Client: What is the target, and where does the binder sit?

Consultant: It is MT1330, an uncharacterized protein from Mycobacterium tuberculosis. The binder, a nanobody, is modelled against a mostly helical site with an acidic stretch, a hydrophobic patch bordered by lysines, and the chain's C-terminal end.

Client: The target sequence is: MFTRRFAASMVGTTLTAATLGLAALGFAGTASASSTDEAFLAQLQADGITPPSAARAIKDAHAVCDALDEGHSAKAVIKAVAKATGLSAKGAKTFAVDAASAYCPQYVTSS

The starting nanobody is: QGQLVESGGGLVQPGGSLRLSCADAGDFISGIPAAWYRQAPGKERELVARIGGRGKTNYADFVKGRFTISRDNAKSTLYLQMNSLKPEDTAMYYCARLSINISNMSDYTYWGQGTRVTVSA

Folding the sequences together gives this model.
């Protein structure tokens, strides 16, 4: 099941190797195809959210964007995420923000 | 203030067509959910058609394929093509758009002033 955040953003040992490559290559994420999905999953990991699978996380992220596109309120979407994932209210908001940042960034940019 | 201005309403015979326009003079509204609502006298405002931020459309059941919502991002304009009009389509028609920010949990609906559609013999 989804689990709470872990402050592993400093798990730089693996990301340190990627950081060393970052200075040379500057890749966003790791690969070409599905690079948005990989960036989203990396952001969830950085925020301490462990989904039951990558496929489930991506499906739920698109559902966040679909609900926002249909005009549901931010509060209603976050509540639905908490119910679907079992995350706390803070975790559900973090998931929804990460999902929107990856797949529908118009809903995280203030005008 | 609201910068949404509807036009294209008028009197039409049953079976006729009208195209409603909603101009957003303020900002380009690409990627923002928008909709047409209507309100007949003495009735509550009801959804007619919705277009999502990514272009997905939804229609009220009473539309039954007669109306088409669309958006021209270059002109910042939302449209409602209404065909096969019936007397029961007589109402004030309003466009609406949403502004949603999930990071700060804010959302607003911006409404136009409406354009009147009258369908009568």
């Amino acid at each position: 099941m989804f689990t709470r955040r872990f402050a592993a953003s400093m798990v730089g040992t693996t990301l340190t190797a990627a950081t060393l490559g970052l200075a040379a290559l500057g890749f966003a994420g790791t690969a070409s195809a599905s690079s948005t999905d990989e960036a989203f999953l990396a952001q969830l990991q950085a925020d301490g959210i462990t989904p039951p699978s990558a496929a489930r996380a991506i499906k739920d992220a698109h559902a966040v964007c679909d609900a926002l596109d249909e005009g549901h309120s931010a509060k209603a979407v976050i509540k639905a995420v908490a119910k679907a994932t079992g995350l706390s209210a803070k975790g559900a908001k973090t998931f929804a923000v990460d999902a929107a940042s990856a797949y529908c960034p118009q809903y995280v940019t203030s005008s | 203030q609201g910068q949404l201005v509807e036009s294209g309403g008028g009197l039409v015979q049953p079976g006729g067509s009208l195209r409603l326009s909603c101009a957003d003079a303020g900002d380009f509204i690409s990627g923002i959910p928008a909709a047409w609502y209507r309100q007949a006298p003495g009735k509550e405002r009801e959804l007619v058609a919705r277009i999502g931020g990514r272009g997905k459309t939804n229609y009220a059941d009473f539309v039954k394929g007669r109306f088409t919502i669309s958006r021209d991002n270059a002109k910042s304009t939302l449209y409602l093509q209404m065909n096969s009009l019936k007397p029961e389509d007589t109402a004030m028609y309003y466009c609406a758009r949403l502004s949603i920010n999930i990071s700060n949990m804010s959302d607003y609906t911006y409404w136009g002033q409406g354009t009147r559609v009258t369908v009568s013999a």

How do they meet?

Consultant: Numbering runs sequentially along each chain, with no antibody scheme. In CDR2, R54 and K56 pair with the target's acidic D66, D69 and E70. In CDR3, I102 settles into the hydrophobic patch. All structures and effects on binding here are computational judgments, not measurements.

Client: What does M105E do in the first round?

Consultant: It is predicted to be tolerated, leaving the start as the running best. Like methionine, this CDR3 glutamate lies against target K75, I78 and K93. It adds a salt bridge to K93, but binder R54 loses its bridge to D66, which may offset that.

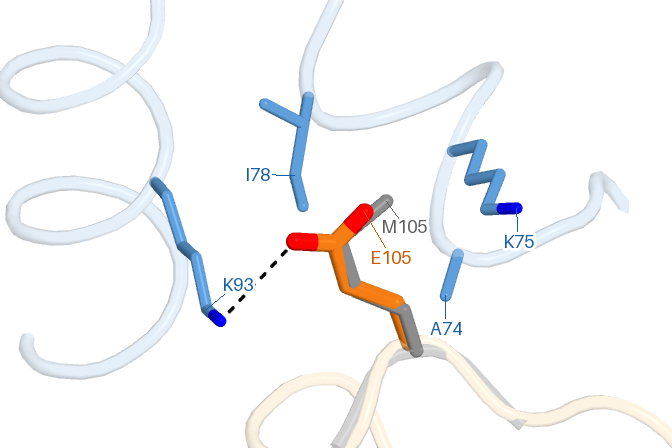
M105E beside target K75, I78 and K93, with the old side chain gray, the new one orange and target residues blue. These views use one predicted model apiece and draw its polar contacts as dashes; a bond that most other predictions lack is treated as absent in the text.

Client: And an aromatic ring there, M105Y?

Consultant: The predicted effect is neutral, so methionine stays. Tyrosine keeps the same partners and adds target A74. The position seems to accept varied side chains long enough to lie along the lysines.

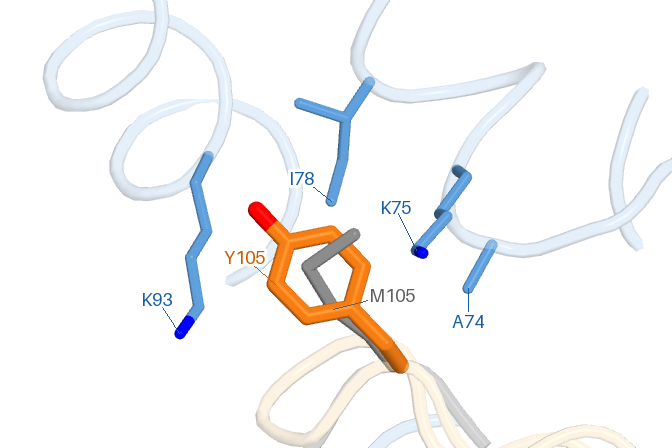
M105Y with target A74, K75, I78 and K93.

Client: What about G53N in CDR2?

Consultant: It is predicted to diminish binding and is dropped. Glycine only grazes target D69 and Y107, whereas asparagine hydrogen-bonds to Q106. Binder R50 gains contacts too, but P33 and R54 stop packing against target D69, and K56 loses its bridge to E70. A side chain here may displace its neighbours.

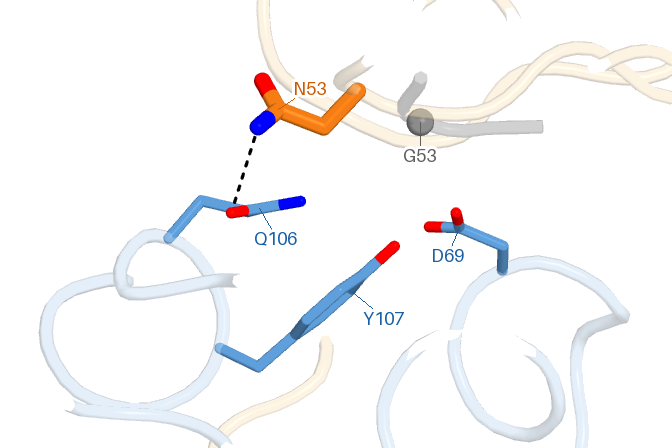
G53N with target D69, Q106 and Y107.

Client: How do K56I, L98S, I100H and S103W fare together?

Consultant: They are predicted to be severely damaging and are discarded. The original residues bridge to target E70, cover G71 and Y107, and hydrogen-bond to K93. The variant cannot be placed reliably, so no single edit can be blamed.

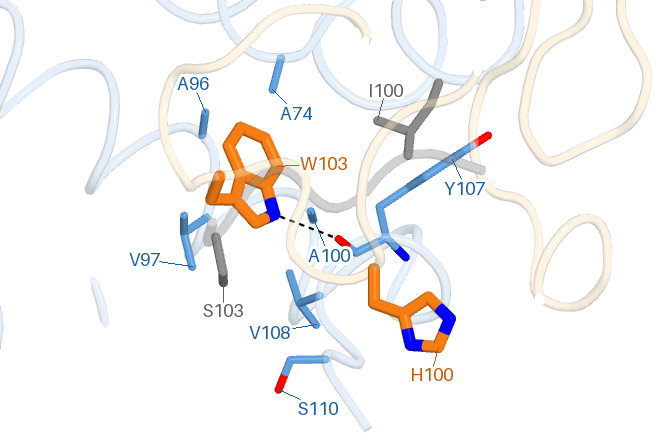
S103W and I100H with target A74, V97, Y107 and V108.

Client: And S103L alone?

Consultant: This edit is predicted to boost binding and gives a new running best. Leucine keeps serine's backbone hydrogen bond to target K93 and adds packing against V97, probably extending CDR3's cover of the hydrophobic patch.

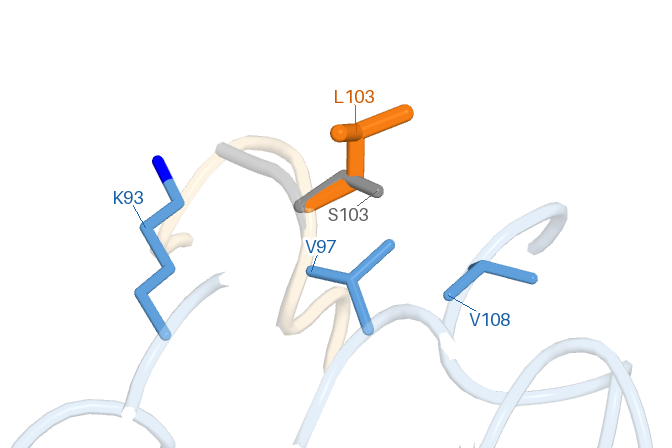
S103L with target K93, V97 and V108.

Client: What comes of adding R54K and I102V?

Consultant: The predicted effect is positive, and both carry forward. Lysine preserves the bridges to target D66 and D69. Valine keeps L68, A74, V97 and the backbone bond with Y107, but gives up V77, I78 and A96. Elsewhere, binder I32 reaches target Q106 and binder S99 bonds to S111. These contacts do not clearly explain the gain.

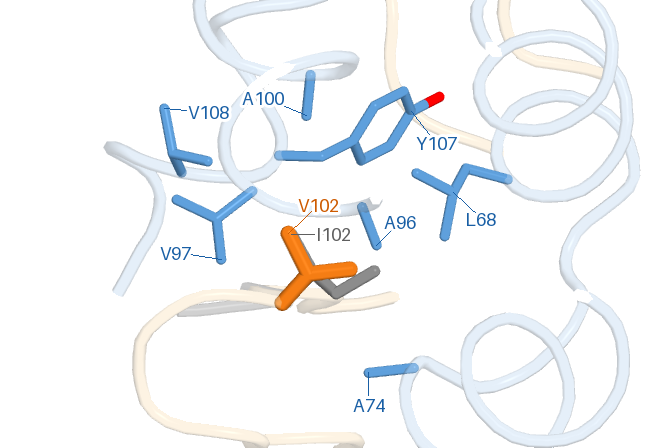
I102V with target L68, A74, V97 and Y107.

Client: How about I32V, G52T, K54R and K56R?

Consultant: The set is predicted to be advantageous and becomes the running best. In CDR1, V32 adds target Y107 to the Q106 contact. In CDR2, T52 only brushes the target, much as glycine does, and R54 retains both bridges. R56 forms a salt bridge to target E70, which K56 by now hardly reaches. Either new contact could help, but neither is isolated.

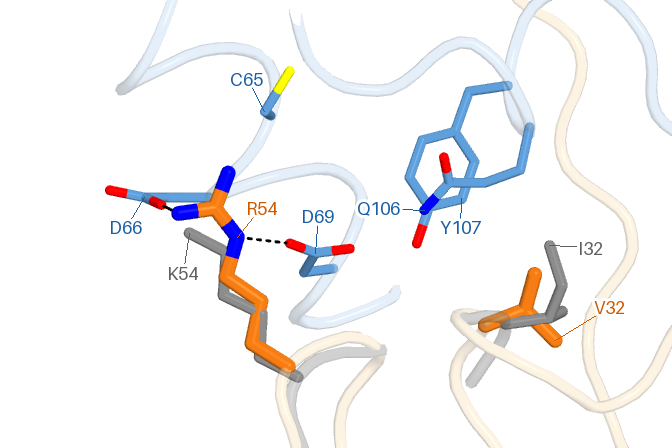
K54R and I32V with target D66, D69, Q106 and Y107.

Client: What does S106V do in CDR3?

Consultant: Predicted binding is about unchanged, and serine stays. It has no stable partner and valine merely skims target A74, suggesting a peripheral position.

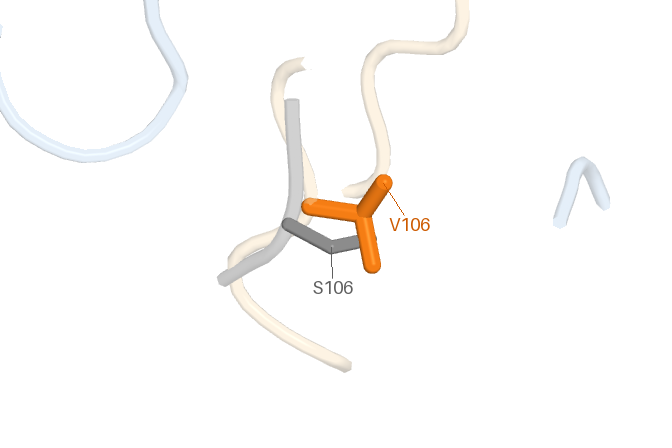
S106V, with no target residue near enough to draw.

Client: And S99G with Y108K?

Consultant: The pair is predicted to diminish binding and is left behind. Binder position 99 grazes target S111 either way, and position 108 has no lasting contact in either form. Direct contacts explain little; a more flexible or less supported CDR3 is one possibility.

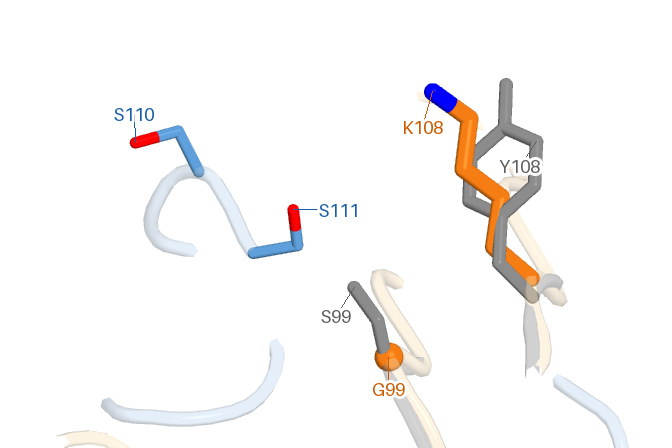
S99G and Y108K with target S110 and S111.

Client: What happens with L103Q?

Consultant: The predicted effect is negative, so leucine remains. Glutamine holds the backbone bond to target K93 but loses the packing against V97, plausibly because its amide suits that nonpolar surface poorly. Binder R54 also loses its bridge to D69.

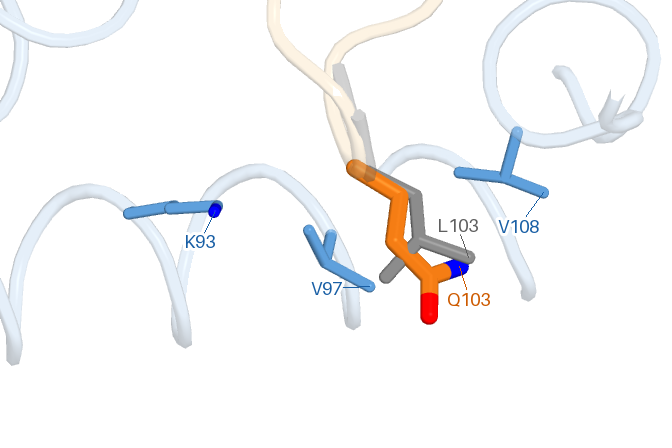
L103Q with target K93, V97 and V108.

Client: What about going back to isoleucine with V102I?

Consultant: It is predicted to be tolerated, and the running best keeps valine. Isoleucine regains target V77, I78 and A96, while binder R54 loses its D69 bridge. Touching more of the patch need not improve the whole interface.

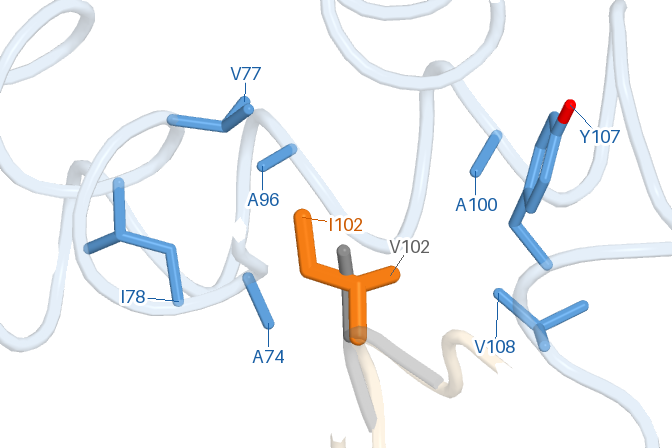
V102I with target A74, V77, I78 and A96.

Client: And V102H?

Consultant: That is predicted to diminish binding sharply and is not kept. Valine nestles against target L68, A74 and V97, whereas histidine yields no dependable binding arrangement. Its larger, polar ring probably fits badly there.

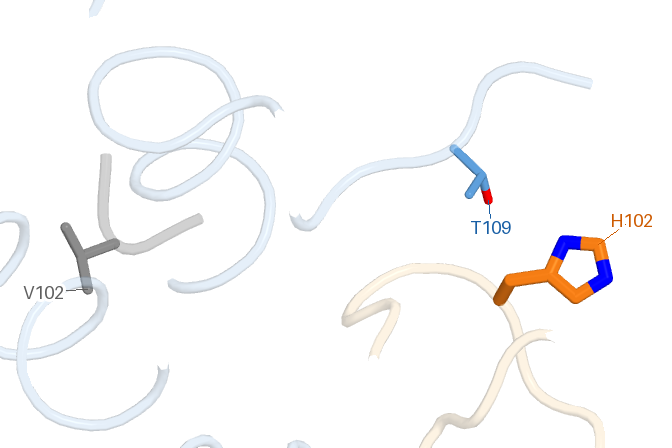
V102H with target T109, the old binder laid onto the new pose.

Client: How do I29L and L98Q turn out?

Consultant: Their predicted effect is strongly negative, and neither is retained. I29 in CDR1 has no regular partner, while L98 in CDR3 rests on target G71. The variant's placement is too uncertain to read new contacts.

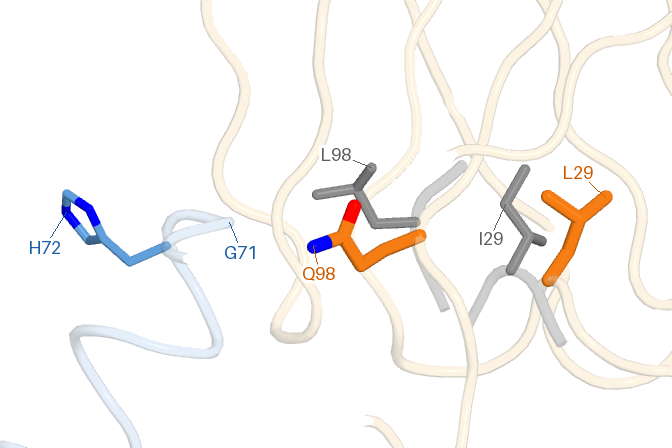
L98Q and I29L with target G71 and H72.

Client: What if I29L comes with S106V instead?

Consultant: This pair is predicted to be tolerated, without replacing the running best. L29 still lacks a partner, and V106 lightly touches target A74 and S111. That points to L98Q as the likely problem in the previous round: a glycine leaves the target's backbone exposed, and leucine may cover it better than glutamine.

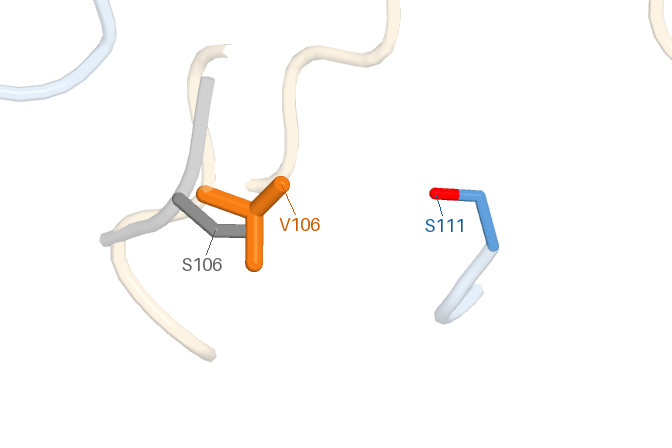
S106V with target S111.

Client: And G31L with L103T?

Consultant: The predicted effect is neutral, so the running best stands. Threonine keeps the backbone bond to target K93 but loses V97. In CDR1, L31 gives up a backbone bond to target Y107 but, along with binder F28, now packs against Q106. That may compensate, though the edits are not separated.

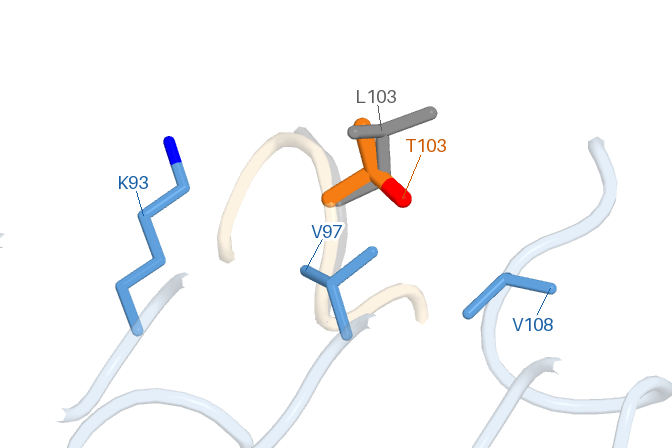
L103T with target K93, V97 and V108.

Client: What does N101L do?

Consultant: It is predicted to be highly damaging and is rejected. This CDR3 asparagine lies against target V108 and hydrogen-bonds to the backbone of S110; with leucine, no trustworthy pose emerges. Leucine is similar in size but lacks the amide, so that polar link may matter.

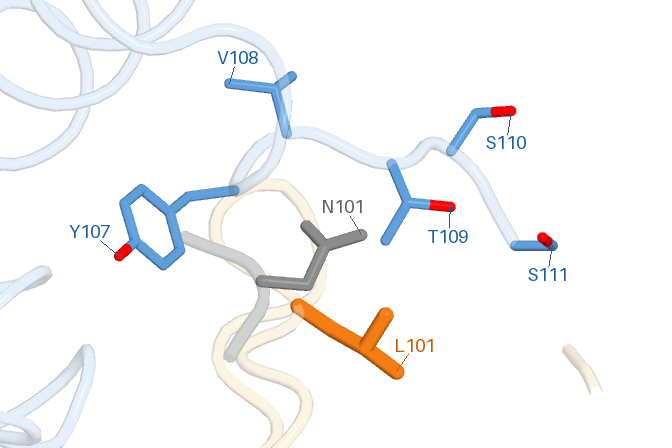
N101L with target V108, T109 and S110.

Client: And R54L, R97Q, S99N and I100V together?

Consultant: They are predicted to diminish binding greatly and are set aside. Beforehand, R54 bridges to target D66 and D69, I100 covers G71, A74 and Y107, and R97 and S99 make little contact. Afterwards, the pose is unreliable. Removing the charge opposite the aspartates is a plausible cause, but the other edits may contribute.

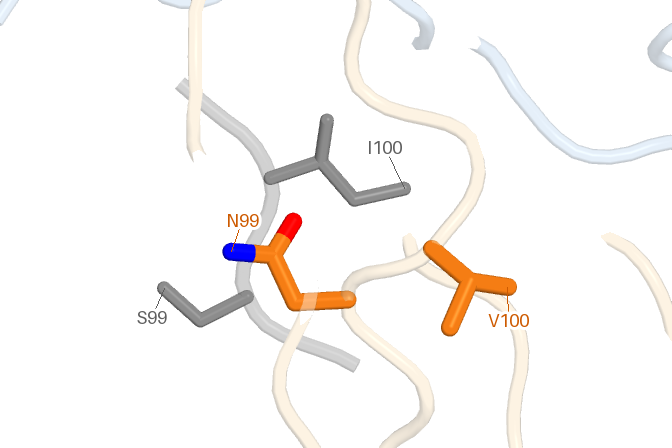
I100V and S99N, the old binder laid onto the new pose, with no target residue near enough to draw.

Client: Which design is best overall?

Consultant: The one from round seven: QGQLVESGGGLVQPGGSLRLSCADAGDFISGVPAAWYRQAPGKERELVARITGRGRTNYADFVKGRFTISRDNAKSTLYLQMNSLKPEDTAMYYCARLSINVLNMSDYTYWGQGTRVTVSA

It carries I32V, G52T, K56R, I102V and S103L. It is predicted to bind far better than the start, with moderate confidence in the modelled interface.

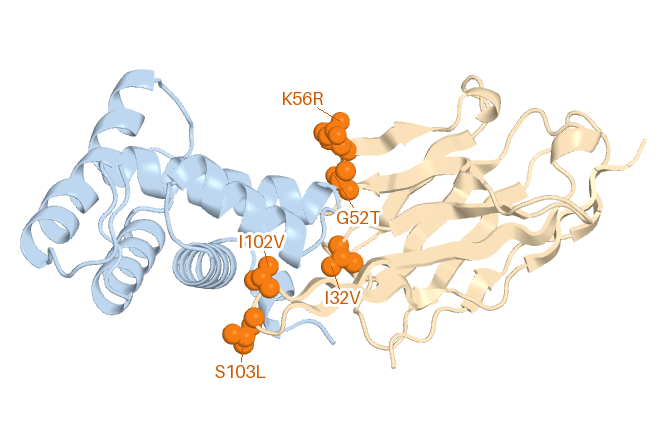
The whole final complex, target pale blue and binder pale orange, with side chains that differ from the start as orange spheres.

Client: So what does this target want from a binder?

Consultant: The predictions favor a largely hydrophobic CDR3: L98 and I100 over target G71, valine or isoleucine at 102 in the hydrophobic patch, and leucine at 103 against target V97. Among them, they favor polar N101 for its bond to the target's tail. In CDR2, they favor positive charges at 54 and 56 facing target D66, D69 and E70, with glycine at 53, while CDR1 lies against target Q106 and Y107.

Binder positions 29, 105 and 106 accept the alternatives tried. The predictions argue against histidine at 102, leucine at 101, asparagine at 53, glutamine at 103 and probably at 98, and the S99G and Y108K pair, despite how little those two positions touch the target.